# Nanobody mutants against the Campylobacter ribosome silencing factor

The target is the ribosome silencing factor of Campylobacter. Its binding site combines aromatic and hydrophobic side chains from helices and a loop with an adjoining strand surface that carries acidic residues.

Target sequence: MSRNEEIIKLLDEKKAENVELISLKGSEYFVDEVIIATMISSKQSIALIEDIKELIKKHNSKVYYEECADEWSVLDLGDCLIHLMSSAYRDRYQIEKFLLEFKR

Starting nanobody: QVQLVESGGGSVQAGGSLRLSCAASGYTSSLQAMGWFRQAPGKEREGVAALLTGTGSTYYADSVKGRFTVSLDNAKNTVYLQMNSLKPEDTALYYCAASGSRAAILLFEVLYKYWGQGTQVTVSA

The predicted pose of the binder on its target:
Amino acid sequence: MSRNEEIIKLLDEKKAENVELISLKGSEYFVDEVIIATMISSKQSIALIEDIKELIKKHNSKVYYEECADEWSVLDLGDCLIHLMSSAYRDRYQIEKFLLEFKR
Amino acid sequence: QVQLVESGGGSVQAGGSLRLSCAASGYTSSLQAMGWFRQAPGKEREGVAALLTGTGSTYYADSVKGRFTVSLDNAKNTVYLQMNSLKPEDTALYYCAASGSRAAILLFEVLYKYWGQGTQVTVSA
């Protein structure tokens, strides 16, 4: 099971909502894959970020950047970005729509 | 922290050009994205252009593609916005902004932590 498949499984097990993986391979976007999940609370985001950081050690991956904020947290794994968003922010910004435009 | 100072605003007739500058100082090594936003009176602030400081990759709002160019001078920690073929609808207060996240290249305002004071651009018909 790949690193990103394990991350998605972890998000599902921890009851994150609307978990999506978007492949941008072959596009002009700067990362290969983006994972987006809806969080119920900022406490859930903090806990999941720590779980993800532990999980990726088994895949010899590291975090190049992280930001934990109440409505929108980001993890940068180099070849993958992970977005953990409140439902309000996910609905407002609809980043999936912008990312899918790169896939044409 | 990081401070951003814009300059280069002014008045120009439609079809003209202006070049905005944004000097960054402080902990600039933490920055991964820099960009420009604008706000016309009575409107929401909108993204204009951004770049990734590490690779130079750029992203533009559709309304400015082909007319505006964002660039970075790493030696001066200065980002530029070259604005050509200006239109009256480009009239706005232009803000420089910066982020530690590469995700900010998509011009989502909430991802930008550091903001300048703004410089006015006025384009007359």
């Amino acid at each position: 099971m790949s690193r990103n498949e394990e991350i998605i499984k972890l998000l599902d097990e921890k009851k994150a909502e609307n978990v999506e993986l978007i492949s941008l391979k072959g596009s002009e976007y700067f990362v290969d894959e983006v994972i987006i999940a809806t969080m119920i609370s900022s406490k859930q985001s903090i806990a999941l970020i720590e779980d993800i950081k532990e999980l990726i050690k088994k895949h010899n991956s590291k975090v190049y950047y992280e930001e934990c904020a109440d409505e929108w947290s980001v993890l940068d794994l180099g070849d993958c970005l992970i977005h953990l968003m409140s439902s309000a922010y996910r609905d407002r910004y609809q980043i999936e729509k912008f990312l899918l435009e790169f896939k044409r | 922290q990081v401070q951003l100072v814009e300059s280069g605003g002014g008045s120009v007739q439609a079809g003209g050009s202006l070049r905005l500058s944004c000097a960054a100082s402080g902990y600039t090594s933490s920055l991964q994205a820099m960009g420009w936003f604008r706000q016309a009176p009575g409107k929401e602030r909108e993204g204009v252009a951004a770049l990734l400081t590490g690779t130079g990759s750029t992203y533009y709002a559709d309304s400015v593609k082909g007319r505006f160019t964002v660039s970075l001078d790493n030696a001066k920690n200065t980002v530029y916005l070259q604005m050509n073929s200006l239109k009256p609808e480009d009239t706005a207060l232009y803000y420089c902004a910066a982020s530690g996240s590469r995700a900010a290249i998509l011009l989502f305002e909430v991802l930008y932590k550091y903001w300048g004071q703004g410089t006015q651009v006025t384009v007359s018909a």

Numbering is sequential along each chain and follows no antibody scheme. All structures are models, and the effects on binding are computed estimates, untested by experiment.

Each mutant is built on the template, the best design so far, and replaces it only if predicted to be better. All changes are in the binder: positions 52 and 59 lie in its CDR2 loop, and positions 100 to 113 in CDR3.

## 1. Positions 101 and 106

The first mutant changes S to V at position 101 and L to W at 106, which contact target Y65 and F102, respectively. On this prediction, binding would be much weaker. Valine shifts to target E66 and E67, while tryptophan covers Y29, F30, F98 and L99. The bulky ring may displace its neighbors, since binder Y59 and V110 both lose contacts.

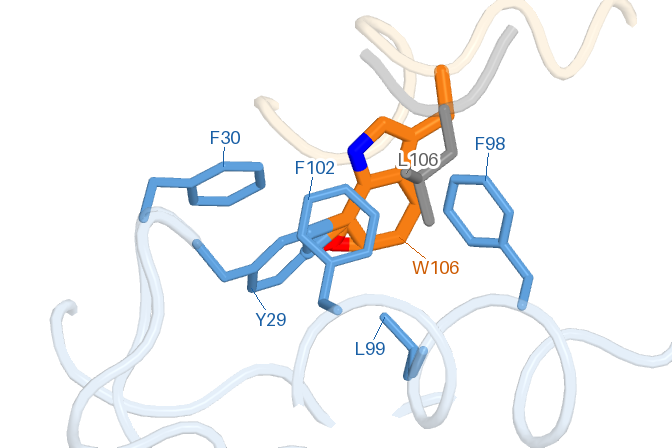
L to W at 106 (old side chain gray, new orange) is shown with target Y29, F30, F98, L99 and F102 (blue). In every panel, a dashed line is a polar contact in that particular model; the text counts only contacts that most of the models share.

## 2. Positions 52 and 103

L to R at position 52 accompanies A to S at 103. The leucine rests on target F30, and the alanine grazes F30, V74, L81 and H83. Predicted binding is greatly reduced. No reliable pose emerges, perhaps because both changes bring polar groups to a largely hydrophobic surface.

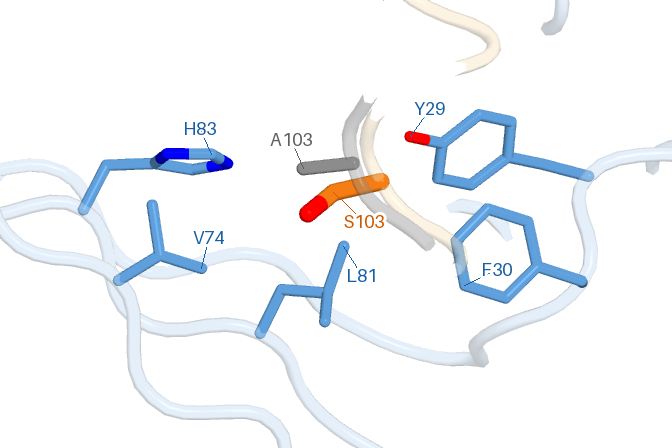
A to S at 103 is shown with target F30, V74, L81 and H83.

## 3. Positions 100 and 102

This mutant changes G to M at position 100, near target Y65, and R to E at 102. The arginine lies against target F30, forms a salt bridge with D76 and hydrogen-bonds to the G78 backbone. The pair greatly weakens modeled binding. The pose shifts and methionine meets Y65, but glutamate retains only F30. Losing the arginine's polar bonds is a plausible cause.

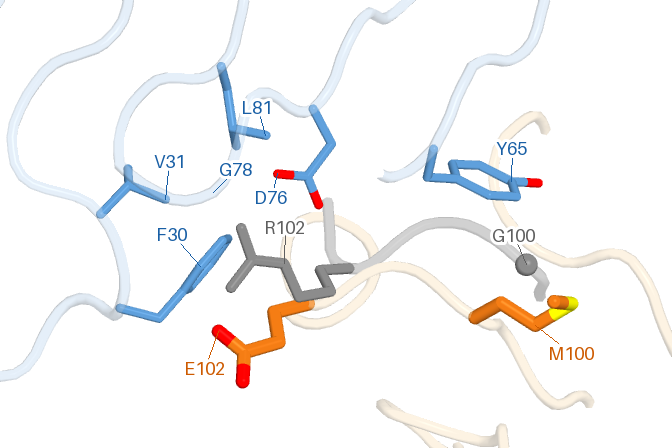
R to E at 102 and G to M at 100 are shown with target F30, Y65, D76 and G78.

## 4. Positions 103, 106 and 110

The changes are A to G at position 103, L to I at 106 and V to A at 110. The alanine skims the target strands, the leucine contacts F102, and the valine meets W72, Y89 and Y93. The set is likely very detrimental to binding, relative to the template. Glycine makes only glancing contact, isoleucine moves to target Y29 and I95, and A110 misses Y89. The smaller side chains probably fill the interface less well.

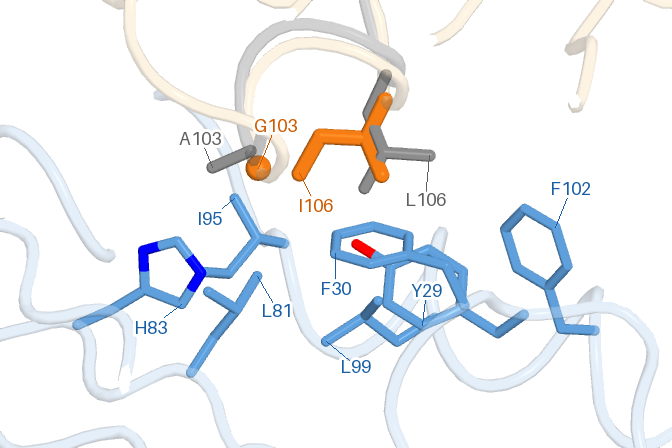
L to I at 106 and A to G at 103 are shown with target Y29, F30, L81, I95 and F102.

## 5. Positions 106, 110 and 111

L to I at position 106 now joins V to G at 110 and L to I at 111. L106 contacts target F102, while V110 and L111 share W72. Computed affinity turns out lower. Both isoleucines touch W72, but glycine makes no lasting contact, which suggests that the target's aromatic cluster needs a side chain at 110.

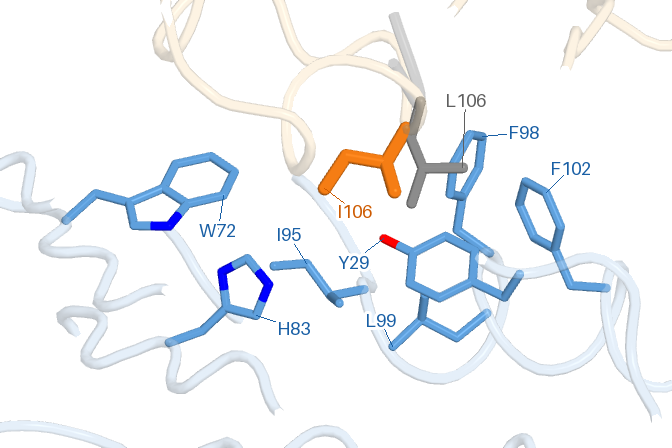
L to I at 106 is shown with target W72, I95, F98 and F102.

## 6. Positions 101 and 106

This mutant combines S to A at position 101, beside target Y65, with L to R at 106, beside target F102. The combination is very harmful to predicted binding. The model yields no dependable pose, possibly because arginine places a charge among nonpolar helix residues.

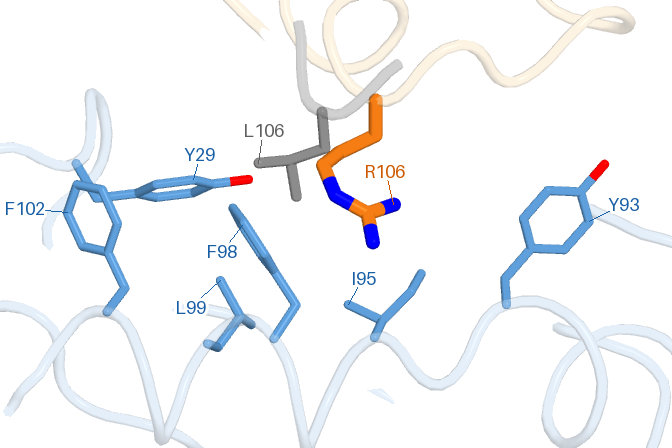
L to R at 106 is shown with target I95, F98, L99 and F102.

## 7. Positions 59, 102 and 108

The changes are Y to W at position 59, R to H at 102 and F to L at 108. The old residues engage target F102, the D76 region, and the W72, Y93, I95 and F98 patch, respectively. On this prediction, binding would be far weaker. The pose is too uncertain to assign blame, although histidine, short and mostly neutral, is a poor substitute in a salt bridge.

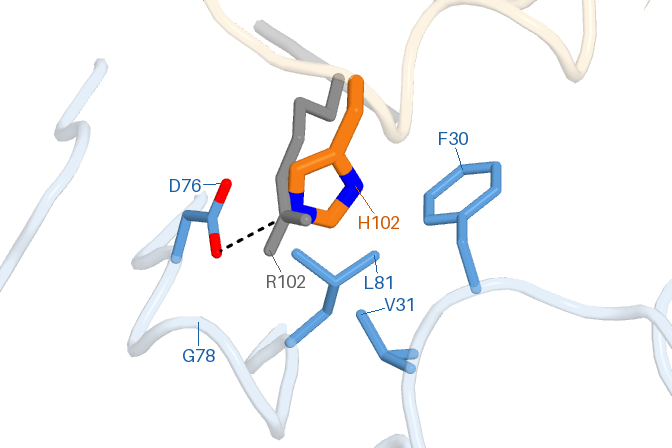
R to H at 102 is shown with target F30, D76 and G78.

## 8. Positions 52, 102 and 111

L to V at position 52, R to K at 102 and L to I at 111 are all conservative changes. The first two positions contact target F30, with arginine also bonding to D76 and G78, and the third contacts W72. Binding is predicted to be sharply reduced. The nonpolar contacts at these positions survive, but lysine makes neither polar bond. Arginine's reach and branched hydrogen-bonding group may therefore matter beyond its charge.

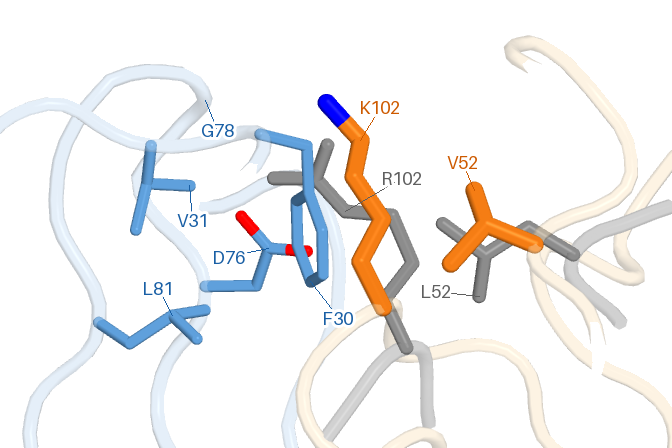
R to K at 102 and L to V at 52 are shown with target F30, D76 and G78.

## 9. Positions 100, 106 and 108

This mutant changes G to R at position 100, L to D at 106 and F to P at 108. Glycine brushes target Y65, leucine contacts F102, and phenylalanine spans W72, Y93, I95 and F98. The changes strongly weaken computed binding. Arginine settles on Y65 and aspartate hydrogen-bonds to Y29, but proline keeps only W72. An acid against target F98 is probably costly.

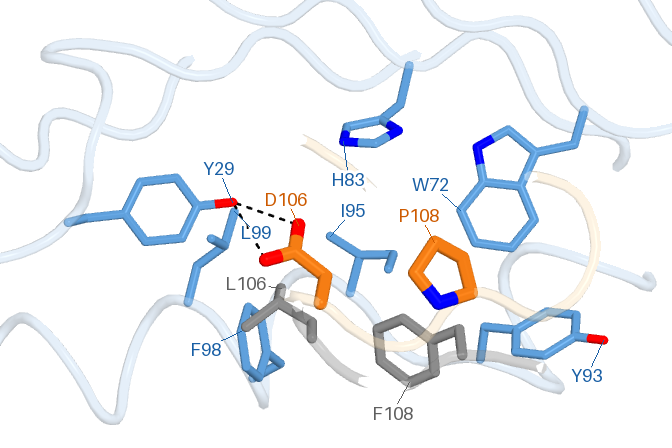
L to D at 106 and F to P at 108 are shown with target Y29, W72, I95 and F98.

## 10. Positions 105 and 108

I to V at position 105, which rests on target F30, accompanies F to P at 108, in the patch around target W72. The pair is likely to be highly detrimental to binding. Valine scarcely reaches F30, proline holds only W72, and binder Y59 and L106 both leave target F102. Proline may distort the loop as well as covering less surface.

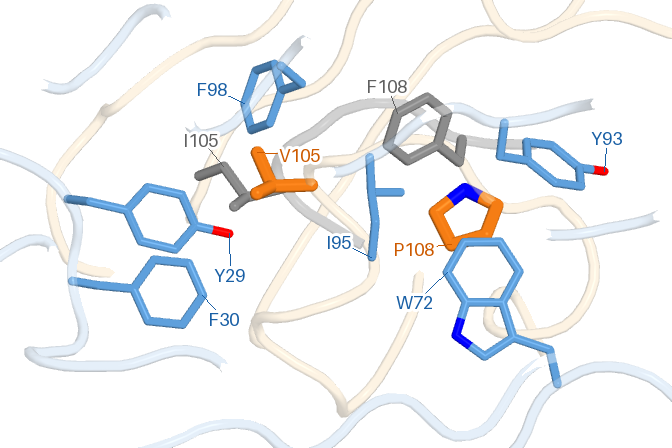
F to P at 108 and I to V at 105 are shown with target F30, W72, Y93 and I95.

## 11. Positions 102 and 111

R to N at position 102 alters the partner of target D76 and G78, and L to I at 111 alters a contact with W72. Predicted affinity turns out much lower. No credible pose is found, consistent with a short, neutral asparagine being unable to replace the salt bridge.

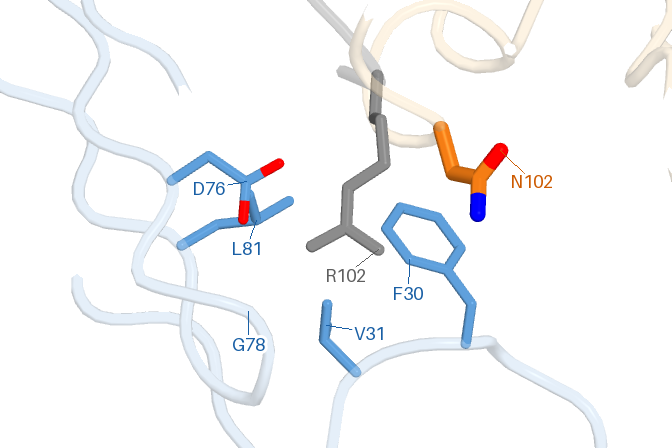
R to N at 102 is shown with target F30, D76 and G78.

## 12. Positions 59, 100 and 103

The changes are Y to H at position 59, G to S at 100 and A to P at 103. The tyrosine contacts target F102, while the other two lightly touch the strands. In the model, the set is very harmful to binding. The pose is unresolved, so contacts offer no explanation, though proline could constrain CDR3 unfavorably.

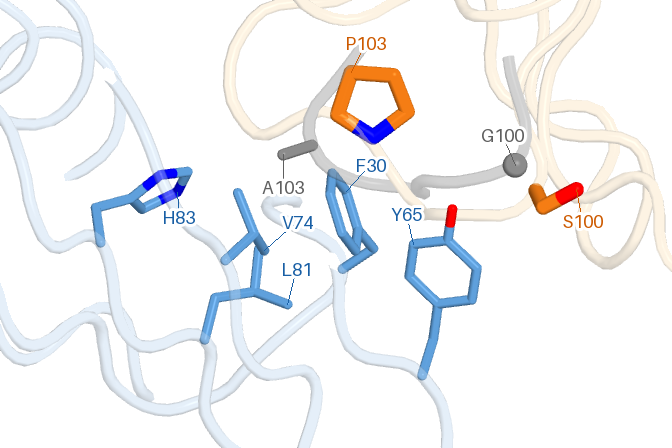
A to P at 103 and G to S at 100 are shown with target Y65, V74, L81 and H83.

## 13. Positions 59 and 100

Y to L at position 59, against target F102, is paired with G to R at 100, at the edge of target Y65. On this prediction, the pair would make binding stronger, and the mutant becomes the template. Leucine contacts both F98 and F102, and arginine lies against Y65, although binder L106 leaves F102. Either gain in packing could account for the result.

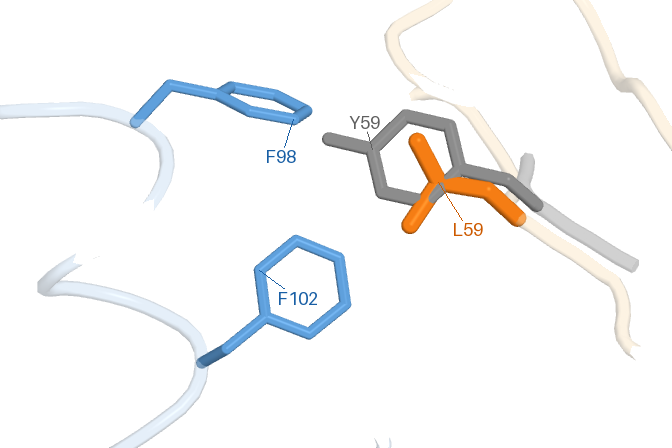
Y to L at 59 is shown with target F98 and F102.

## 14. Positions 59, 108 and 110

This mutant changes L back to Y at position 59, F to A at 108 and V to P at 110. Leucine contacts target F98 and F102, F108 and V110 share W72 and Y93, and F108 also reaches I95. Predicted binding is improved, and all three changes carry forward.

Tyrosine contacts F98, alanine keeps W72 and Y93, and proline adds Y89. Binder E44 gains a salt bridge with target R92, while binder K113 loses one with E67. A large ring at 108 appears dispensable, perhaps because proline fits the aromatic cluster and stiffens the loop.

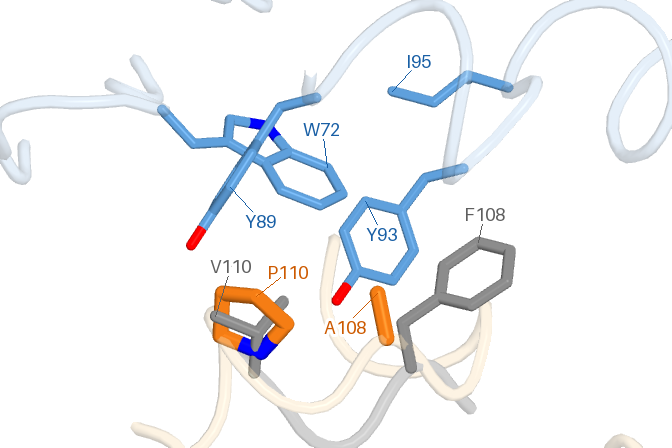
V to P at 110 and F to A at 108 are shown with target W72, Y89, Y93 and I95.

## 15. Positions 102 and 113

R to D at position 102, the partner of target D76 and G78, accompanies K to H at 113, which now has no stable contact. The pair weakens modeled binding. Histidine hydrogen-bonds to target Y65 and E67, but aspartate sits close to D76. Replacing attraction with repulsion probably outweighs the new bonds.

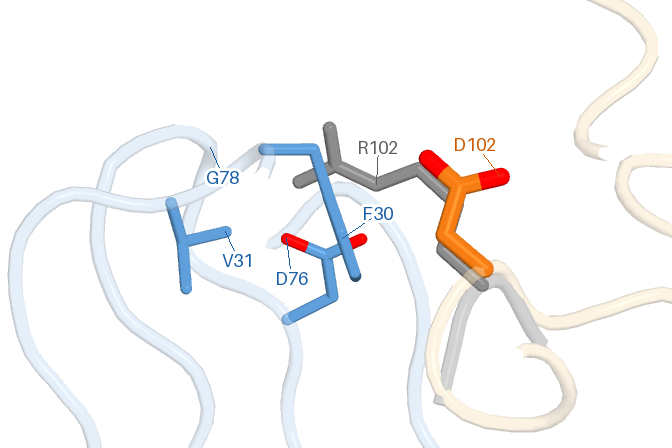
R to D at 102 is shown with target F30, D76 and G78.

## 16. Positions 101 and 103

The changes are S to G at position 101, on target Y65, and A to F at 103, which skims the strands. They are likely about neutral for binding, and the template stands. Phenylalanine covers target Y65, E67, V74 and L81, while glycine nearly loses Y65. There appears to be room for a ring at 103, though gains and losses may cancel.

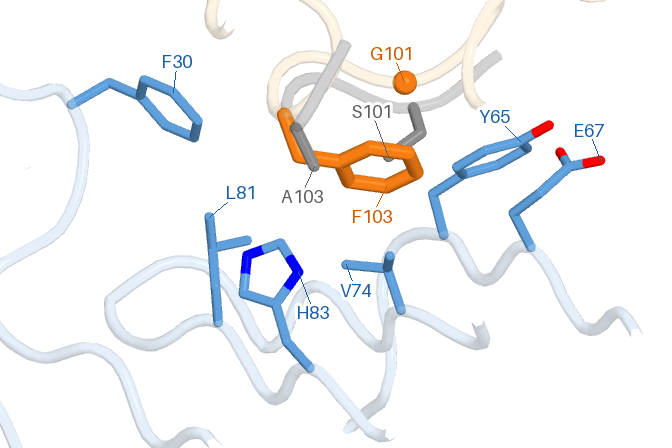
A to F at 103 and S to G at 101 are shown with target Y65, E67, V74 and L81.

## 17. Positions 105 and 113

I to V at position 105, on target F30, is paired with K to S at 113, which lacks a steady partner. Computed affinity turns out higher, and this mutant becomes the template. Valine touches target Y29 as well as F30, while serine stays free. Binder Y59 gains Y29 and F102, and binder A103 gains V74. The smaller valine may let this loop seat more closely, although it accompanies a loss in mutant 10 and the serine may contribute.

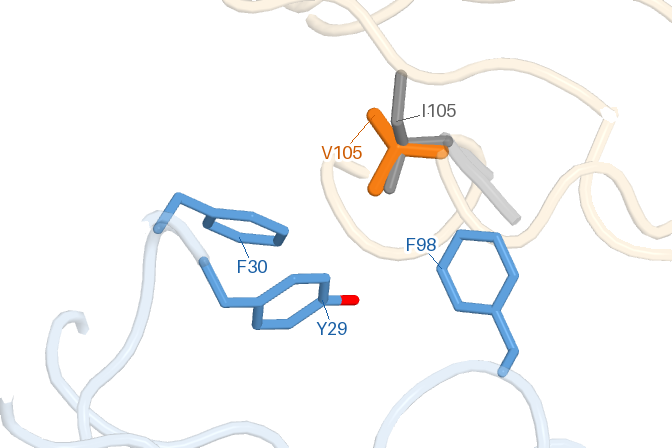
I to V at 105 is shown with target Y29, F30 and F98.

## 18. Positions 101, 106 and 108

This mutant changes S to N at position 101, L to D at 106 and A to P at 108. Serine contacts target Y65, leucine now sits among W72, I95, F98 and L99, and alanine meets W72 and Y93. The set is harmful to predicted binding. Proline preserves alanine's contacts, while asparagine and aspartate hydrogen-bond to E67 and Y29, respectively. These bonds probably fail to repay the lost packing on W72, I95 and L99.

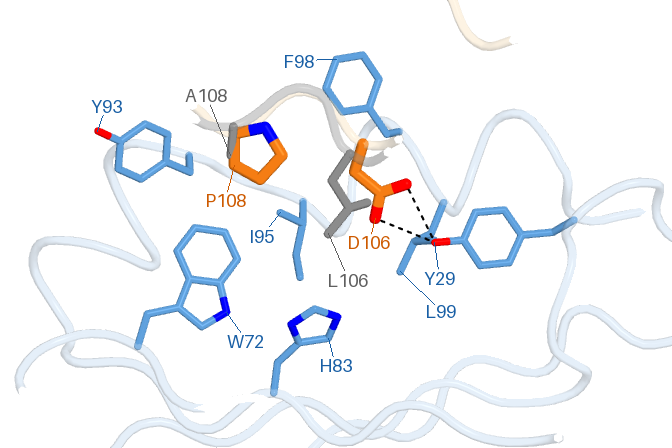
L to D at 106 and A to P at 108 are shown with target Y29, W72, Y93, I95 and L99.

## 19. Positions 105 and 110

V to I at position 105 and P to V at 110 restore two starting residues. V105 contacts target Y29 and F30, and P110 contacts W72, Y89 and Y93. On this prediction, binding would be much weaker. Isoleucine loses Y29, valine loses Y93, and binder Y59 and L106 also shed contacts. The template's pair seems to fit better, though their separate contributions are unresolved.

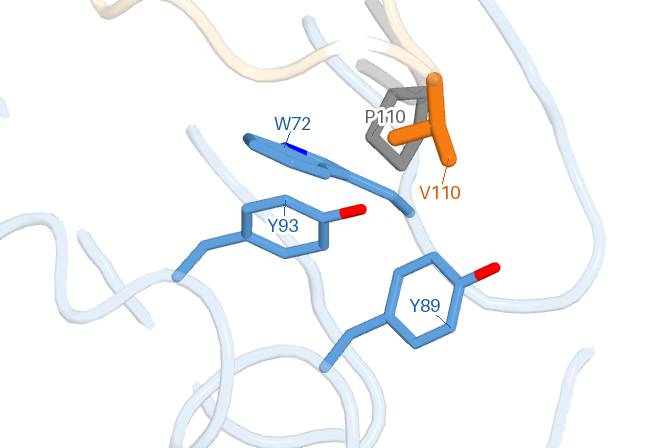
P to V at 110 is shown with target W72, Y89 and Y93.

## What the target wants from a binder

Mutant 17 is the best design, with a confidently modeled interface and far better predicted binding than the start. It carries R100, V105, A108, P110 and S113.

Final sequence: QVQLVESGGGSVQAGGSLRLSCAASGYTSSLQAMGWFRQAPGKEREGVAALLTGTGSTYYADSVKGRFTVSLDNAKNTVYLQMNSLKPEDTALYYCAASRSRAAVLLAEPLYSYWGQGTQVTVSA

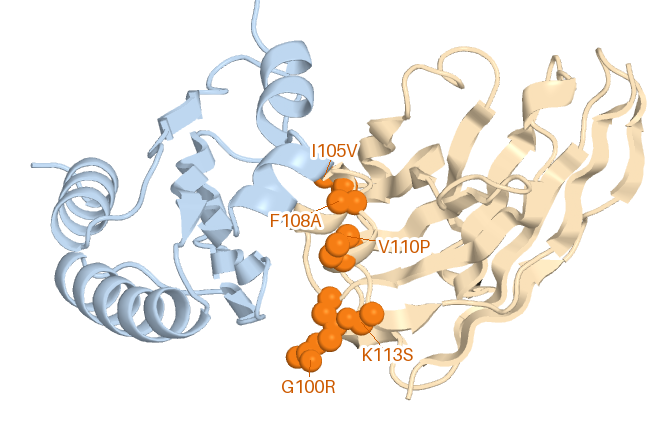
The final complex shows the target in pale blue, the binder in pale orange and the side chains that differ from the start as orange spheres.

The predictions favor arginine at binder position 102, bonded to target D76 and G78, and leucine at 106, among target W72, I95, F98 and L99. Every mutant replacing either fares worse, though always with other changes present.

Around these, the models favor close nonpolar packing. Binder A108, P110 and L111 cover target W72, with the proline extending to Y89 and Y93. Binder L52 and V105 rest on target F30, Y59 spans Y29, F98 and F102, and R100 and S101 meet Y65. In the framework, binder E44 and K65 form salt bridges with target R92 and E101, although binder D62 lies near the like-charged E101.

The predictions argue against an acid or even lysine at 102, charge or extra bulk at 106, and glycine at 110. They favor a compact hydrophobic fit over added hydrogen bonds that cost packing or the arginine's salt bridge.